Engineer: The target is a DUF3846 domain-containing protein from Eubacteriales: MRVLIIEPRKCPHVAEIDGSLKSMQEIVGGHIEAICPFADKVAIVCDEESKLKSDTEWNRLIPECNDVIKGTFFICGVDGAEFTDLSPELAEKYRNYFRYPPIRIDENGSIHVID

The starting nanobody, numbered sequentially along its chain, is: QVQLVESGGGSVQAGGSLRLSCAASGKTYSVKTYGWFRQAPGKEREGVAALLTIGGGTYYADSVKGRFTVSLDNAKNTVYLQMNSLKPEDTALYYCAASTARMYGPIIIQLFEYWGQGTQVTVSA

Modelled complex:
Amino acid sequence: MRVLIIEPRKCPHVAEIDGSLKSMQEIVGGHIEAICPFADKVAIVCDEESKLKSDTEWNRLIPECNDVIKGTFFICGVDGAEFTDLSPELAEKYRNYFRYPPIRIDENGSIHVID
Amino acid sequence: QVQLVESGGGSVQAGGSLRLSCAASGKTYSVKTYGWFRQAPGKEREGVAALLTIGGGTYYADSVKGRFTVSLDNAKNTVYLQMNSLKPEDTALYYCAASTARMYGPIIIQLFEYWGQGTQVTVSA
Repeated sequence: MRVLIIEPRKCPHVAEIDGSLKSMQEIVGGHIEAICPFADKVAIVCDEESKLKSDTEWNRLIPECNDVIKGTFFICGVDGAEFTDLSPELAEKYRNYFRYPPIRIDENGSIHVID
Repeated sequence: QVQLVESGGGSVQAGGSLRLSCAASGKTYSVKTYGWFRQAPGKEREGVAALLTIGGGTYYADSVKGRFTVSLDNAKNTVYLQMNSLKPEDTALYYCAASTARMYGPIIIQLFEYWGQGTQVTVSA
């Protein structure tokens, strides 16, 4: 399954993954949270418990759903009731969308862009 | 481990109603999403409805919106699917499923870990 992987402080990259639940859990480092904040037929797949983990870095802001993602996440395609390959066009779109900037959250809960 | 047992299936005429039940047992505290799926003969299993156990939220396939309602009785650890205005195309084997994944919007079959054996629903014209 072709996906776009977004790691903290790194440029997004395309990868081929095993579409099994275990493989997806290993990539995100925990139990799955799947959200569809965009109009495109794609899902963001992230760690459901990442915000409870002190050793996980803040990663990217998702303004479309007023969320901030902690730790590694990935984007895949959605077709009906299945995760599918992310199209090359959508992979390039979201590579650019998440290219910059990484974020941090300060002690007051304010979000800062990191260059 | 989570065990799921469906009941309430049967035969009904078009326009009728049925309520499916799914009794959950075992480590039910770990379940973040319950789902209902169905499979008609010769077809792929498809998502019908899903319910988030924490924070609320229900999701439906377009083909059942407005006719089906998913609900959870936390005291009984029982998930229900109320099916109204049934059509012949609703005829299928209905499965209850459970996931430790939290799903917003899509009913994604790959994320469901625990499955019941299914209960048959037959809708005659």

Analyst: All structures and binding outcomes here are predictions from modelling, not measurements.

Engineer: What does Y104F in the binder's CDR3 do?

Analyst: It is predicted to be neutral, so the parent sequence stays. Like tyrosine, phenylalanine lies against target E33 and I35 and hydrogen-bonds to A34, backbone to backbone, which suggests the hydroxyl is dispensable. Nearby, binder R102 loses its salt bridge to target E48 at no evident cost.

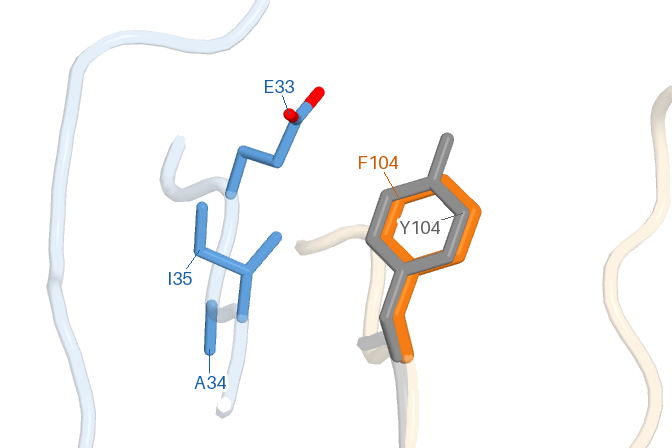
Y104F with target E33, A34 and I35, showing the old side chain in gray, the new one in orange and target residues in blue. Each close-up shows one of several predicted models, with close polar atoms joined by dashes; the text counts only contacts that most of the models share.

Engineer: And I108L, in the same loop?

Analyst: Predicted affinity falls sharply. Isoleucine rests against target A81, E82 and F83, whereas leucine keeps only F83. A new hydrogen bond from binder Y104 to target E33 does not compensate. Both side chains are hydrophobic and equal in size, so the position of the branch probably matters.

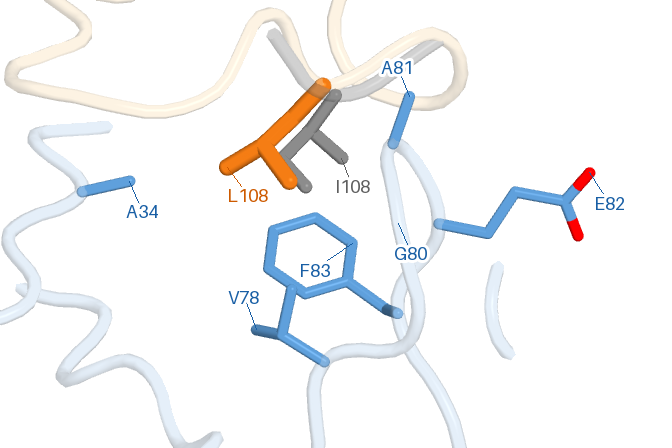
I108L with target A81, E82, F83 and their neighbours.

Engineer: How does K32L in CDR1 fare?

Analyst: The modelled interaction is about as strong as before. The lysine's salt bridge to target E48 gives way to simple contact between leucine and that glutamate. The charge pair seems to add little, and the parent sequence keeps K32.

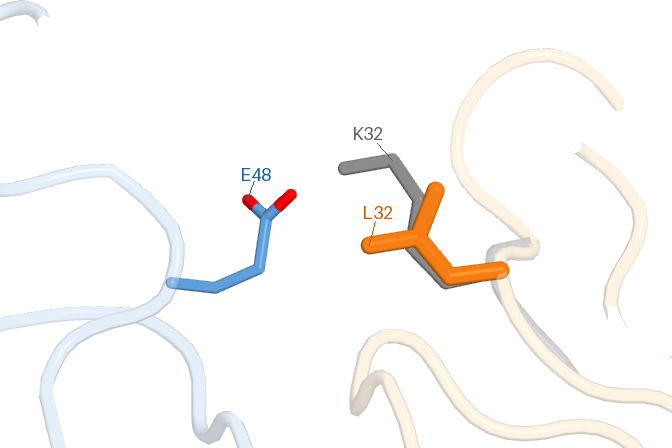
K32L beside target E48.

Engineer: What about A101M and I109P together in CDR3?

Analyst: This mutant is a far poorer predicted binder, and it cannot be placed reliably on the target. In the parent sequence, A101 touches target I32, and the backbone of binder I109 hydrogen-bonds to that of target A81. Proline has no amide hydrogen and restricts the backbone, while methionine might crowd its site, but neither explanation is isolated.

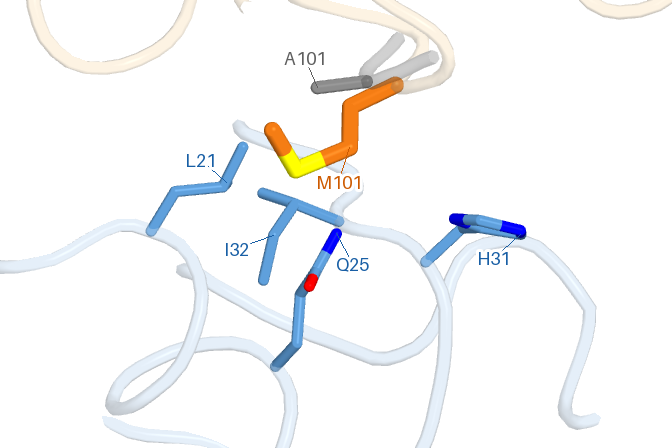
A101M, with the mutant laid onto the parent's pose, near target L21, Q25, H31 and I32.

Engineer: Suppose a CDR3 charge is reversed with R102E.

Analyst: Predicted affinity holds about level, and the mutation is not kept. The salt bridge to target E48 disappears, and the glutamate sits near the like charges of target E33 and E48. However, it still touches E48 and keeps the backbone hydrogen bonds to target I32 and A34, which may matter more than charge.

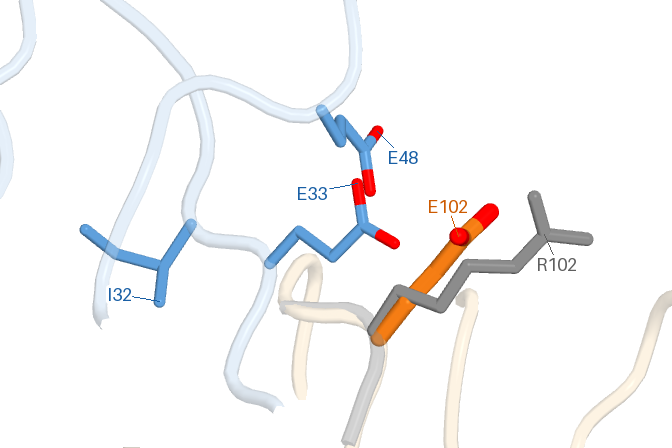
R102E among target I32, E33 and E48.

Engineer: What happens with V31T in CDR1 plus R102S?

Analyst: The pair is expected to help, and this mutant becomes the parent sequence. Binder residue 31 has no consistent target contact in either form. S102 keeps the backbone pairing with target I32 and A34 and replaces the E48 salt bridge with a hydrogen bond, while binder P106 gains contact with target A34. A compact hydroxyl may suit this spot, though the gain cannot be assigned to either mutation alone.

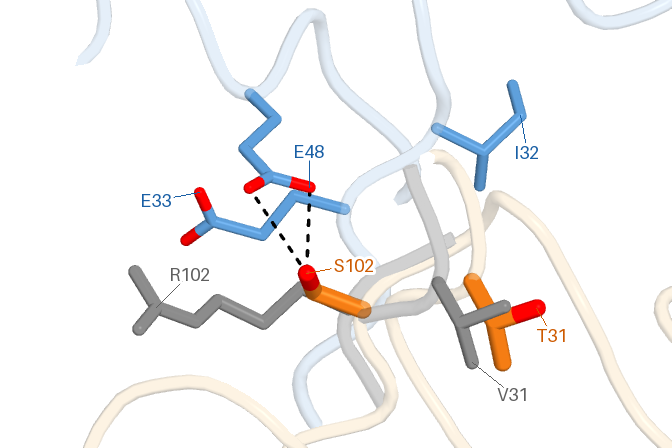
R102S and V31T, shown with target I32, E33 and E48.

Engineer: On that background, what does A101N do?

Analyst: It is predicted to be neutral, so alanine stays. Asparagine preserves the contact with target I32 and adds hydrogen bonds to that residue's backbone and to target Q25. Binder T100 also bonds to target H31. These additions bring no clear predicted benefit, perhaps because polar groups must give up water to form them.

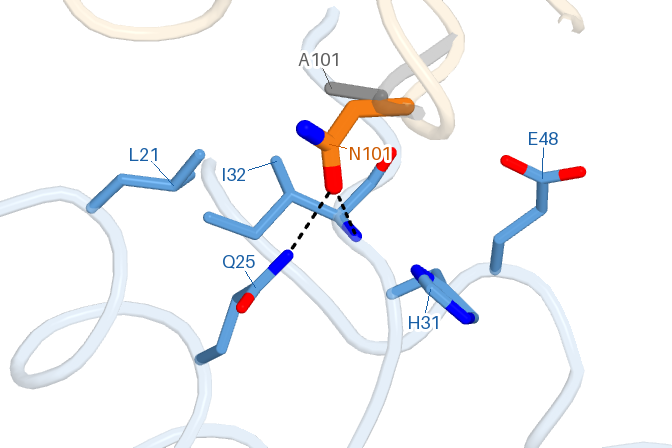
A101N with target L21, Q25, H31, I32 and E48.

Engineer: How about Y104I?

Analyst: The modelled interaction gets much weaker. Isoleucine retains the backbone bond to target A34 and the contact with I35, but misses E33. Binder P106 also shifts from target A34 to V78. Since phenylalanine is tolerated, the site probably favors a flat aromatic ring spanning target E33 and I35.

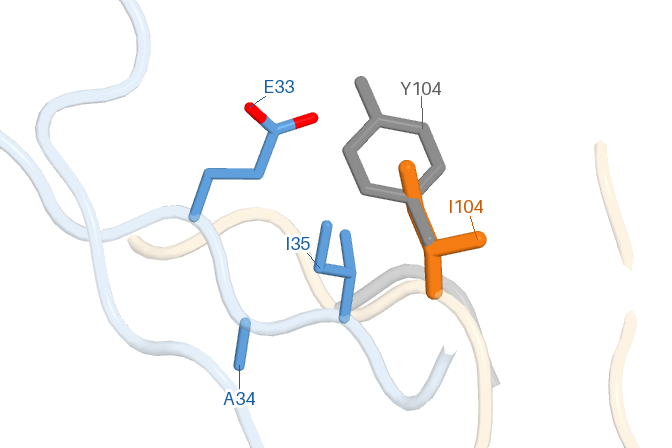
Y104I next to target E33, A34 and I35.

Engineer: And Y104F combined with E113D, near the end of CDR3?

Analyst: That combination is expected to hurt. F104 keeps the tyrosine's contacts, and D113 touches target L21 as glutamate does, so the contacts do not explain the loss. Y104F alone is neutral on the starting sequence, which casts suspicion on the shorter aspartate, but the background differs here.

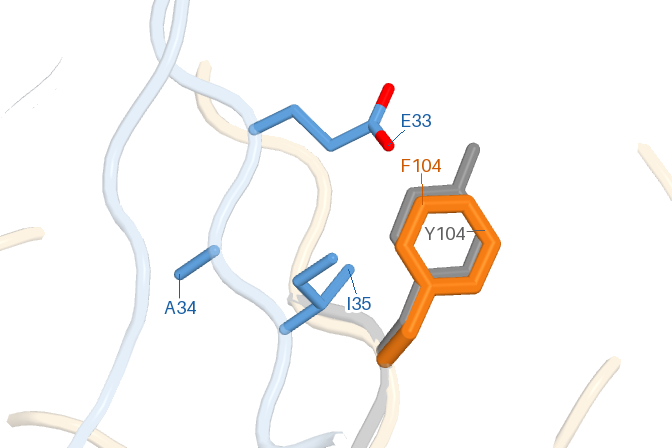
Y104F in the double mutant, with target E33, A34 and I35.

Engineer: What comes of I109L?

Analyst: Predicted binding is essentially unchanged, and I109 stays. Leucine keeps the backbone hydrogen bond to target A81 and adds some packing there. The same swap is costly at binder position 108, so position 109 seems to depend more on its backbone than on its exact shape.

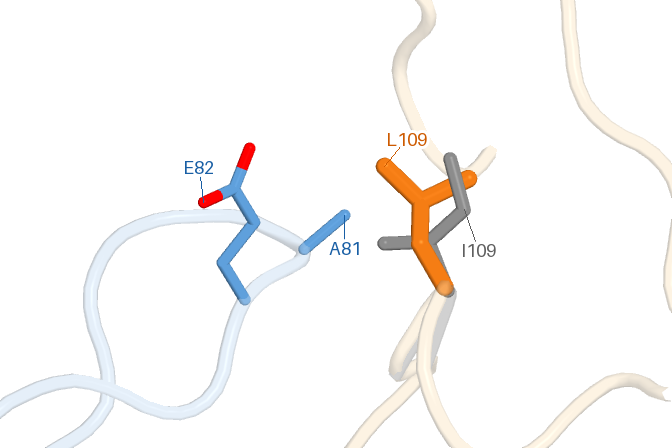
I109L alongside target A81 and E82.

Engineer: What about I107A, also in CDR3?

Analyst: Predicted affinity rises, and A107 joins the parent sequence. Either side chain only grazes target A81. Binder I109 now settles against A81, while binder P106 loses contact with target A34 and C36. Removing bulk that does little at the interface may let the loop sit more comfortably, although the contacts offer no clear explanation.

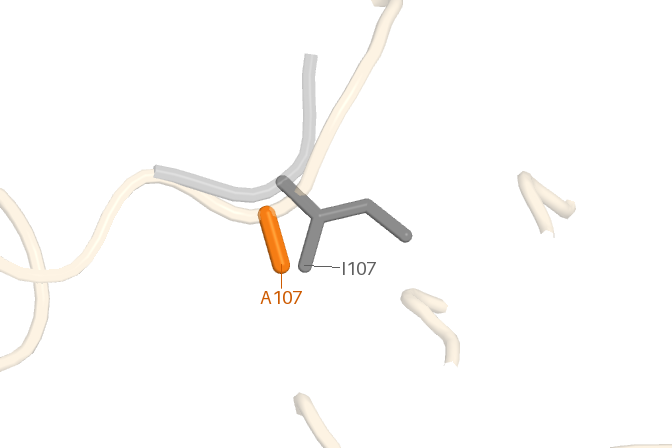
I107A, with no target residue near enough to be drawn.

Engineer: How does a mutant with S102K and I108R do?

Analyst: It is predicted to be strongly deleterious. K102 keeps the backbone pairing with target I32 and A34 but touches E48 without the serine's hydrogen bonds. R108 retains target F83 and reaches V78 and the G80 backbone, giving up A81 and E82. Binder I109 moves from target A81 to E82, and binder L111 loses target M24. The loss at 108 echoes I108L, but either mutation could contribute.

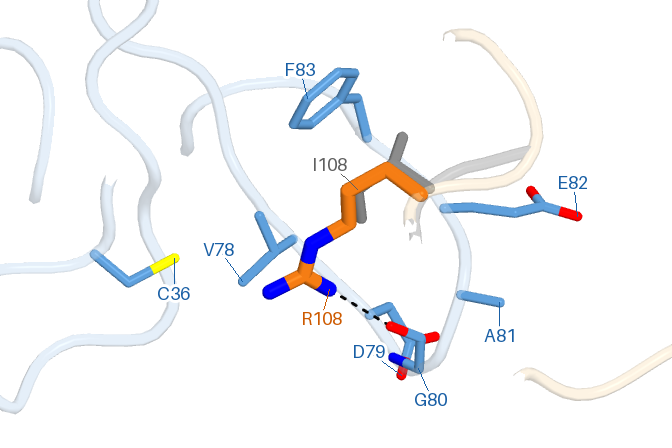
I108R amid target V78, G80, A81, E82 and F83.

Engineer: And S102N with Q110K, both in CDR3?

Analyst: The modelled interaction gets weaker. N102 keeps the backbone pairing and a hydrogen bond to target E48 and adds contact with E33, though the backbone bond to E48 goes. Binder Q110 lies against target E82 and F83 and bonds to the F83 backbone, whereas lysine merely brushes G19, L21 and E82. Losing that anchor is a plausible cause, though it cannot be separated from S102N.

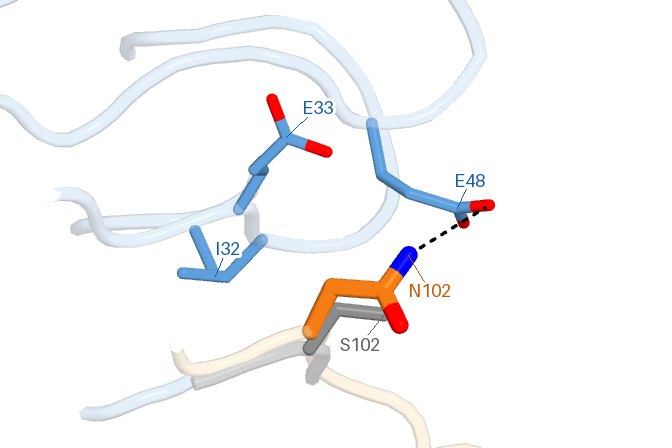
S102N with target I32, E33 and E48.

Engineer: What does Y104L give?

Analyst: A much poorer predicted binder. Like isoleucine, leucine holds the backbone bond to target A34 and the contact with I35 but loses E33. Binder L111 also parts from target M24. With both aliphatic replacements faring badly, hydrophobicity alone appears insufficient, which strengthens the case for a ring.

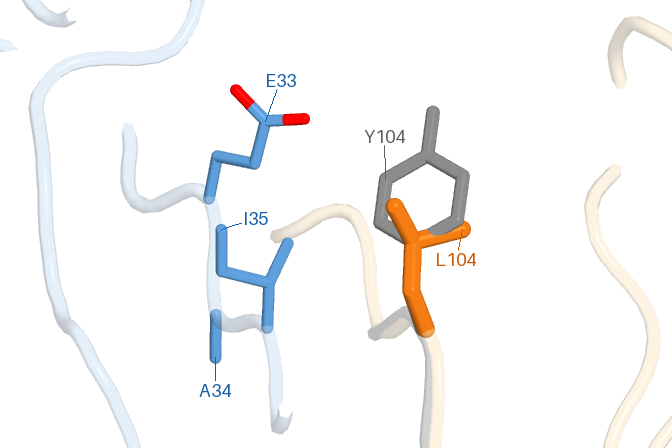
Y104L beside target E33, A34 and I35.

Engineer: How about A101Y together with A107L?

Analyst: Predicted affinity falls. Y101 extends beyond target I32 to L21 and H31, while L107 skims G80 instead of A81. Contacts also form elsewhere, including from binder Y104 and P106 to target C36. Yet binder S102 loses its backbone bond to target I32 and a hydrogen bond to E48. The added bulk may displace that part of the loop, though which mutation is responsible is unresolved.

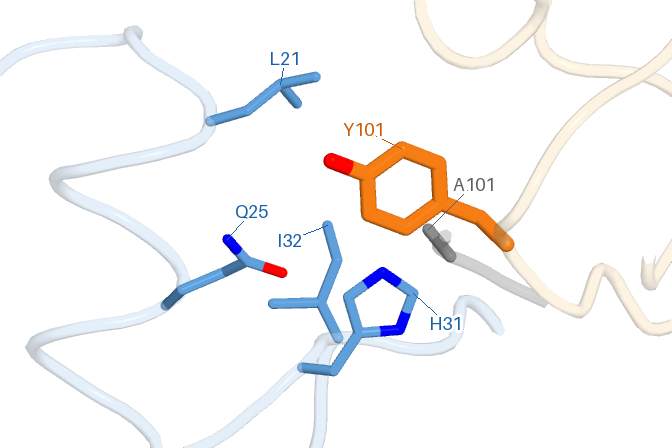
A101Y among target L21, Q25, H31 and I32.

Engineer: Back in CDR1, what does K32R do?

Analyst: It is expected to make little difference and is not carried forward. Arginine forms a salt bridge with target E48 just as lysine does. Taken with K32L, this suggests a tolerant position.

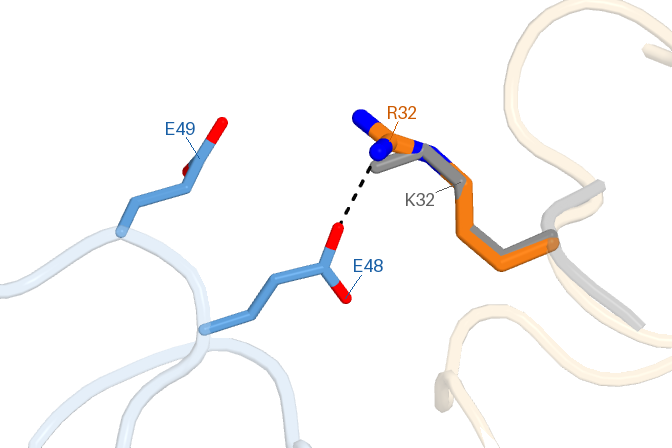
K32R near target E48 and E49.

Engineer: What about A101N on the current parent sequence, which carries A107?

Analyst: Here it is predicted to be beneficial, and it is kept. Asparagine again adds hydrogen bonds to target Q25 and the I32 backbone while preserving alanine's contact with I32. Binder M103 gains target A34, and binder L111 loses target M24. The asparagine's own contacts match the earlier neutral case, so they do not explain the difference. Its value may depend on how the loop sits after I107A.

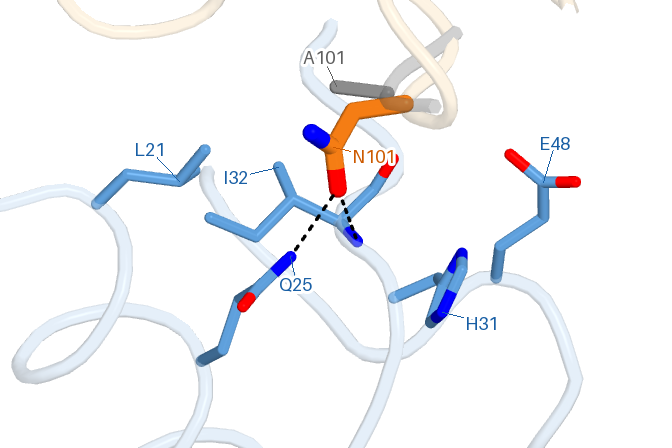
A101N surrounded by target L21, Q25, H31, I32 and E48.

Engineer: And L111W in CDR3?

Analyst: That is expected to hurt badly. Leucine contacts target I32 and F83, and tryptophan additionally reaches L21, E33, A34 and V45. But binder N101 loses its hydrogen bond to target Q25, and binder S102 loses its backbone bond to target I32. The large ring probably wedges the loop away from its polar partners despite touching more surface.

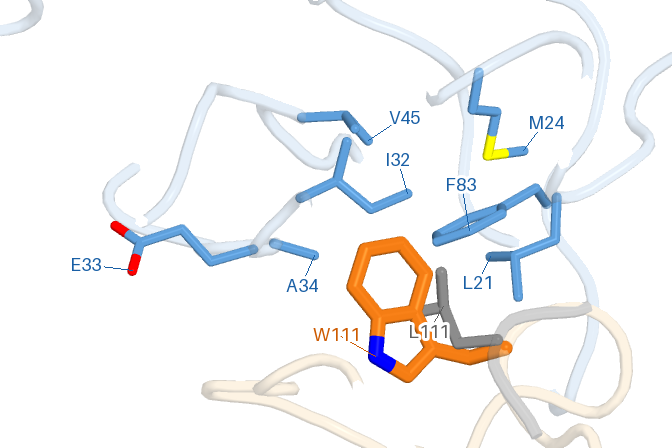
L111W with target L21, M24, I32, E33, A34, V45 and F83.

Engineer: Which design comes out best overall?

Analyst: The one carrying V31T, A101N, R102S and I107A. It is a far better predicted binder than the start, with a confidently modelled interface: QVQLVESGGGSVQAGGSLRLSCAASGKTYSTKTYGWFRQAPGKEREGVAALLTIGGGTYYADSVKGRFTVSLDNAKNTVYLQMNSLKPEDTALYYCAASTNSMYGPAIIQLFEYWGQGTQVTVSA

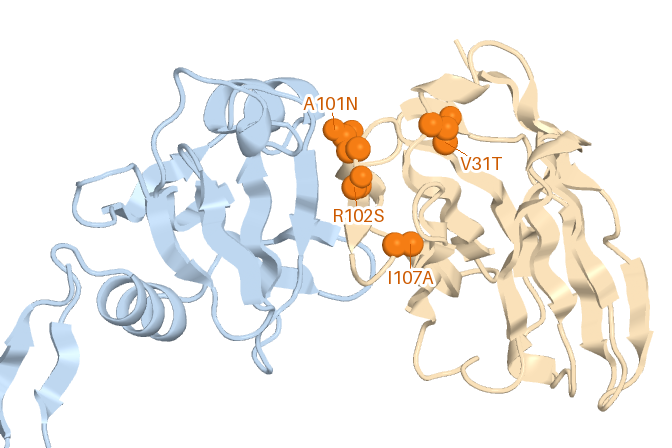
The whole final complex, with the target in pale blue, the binder in pale orange and side chains that differ from the start as orange spheres.

Engineer: So what does this target want from a binder?

Analyst: The predictions favor a CDR3 whose backbone pairs with the target's, through binder 102 and 104 at target I32 and A34, and binder 109 at target A81. Around that frame they favor an aromatic ring at 104 across target E33 and I35, isoleucine at 108 against target A81 through F83, and leucine at 111 against target I32 and F83. Binder Q110, bonded to the target F83 backbone, and binder E113 also look worth keeping, on the weaker evidence of double mutants.

Small residues are favored nearby. The best design has alanine at 107, asparagine at 101 reaching target Q25 and I32, and serine at 102 bonding to target E48, although the asparagine helps only alongside A107 and the serine's gain is shared with V31T. Salt bridges to target E48 appear optional. The predictions argue against aliphatic replacements at 104, reshaping 108 and enlarging 111, and more tentatively against bulk at 101 or proline at 109. Extra contact is not expected to pay when it costs the loop its backbone hydrogen bonds.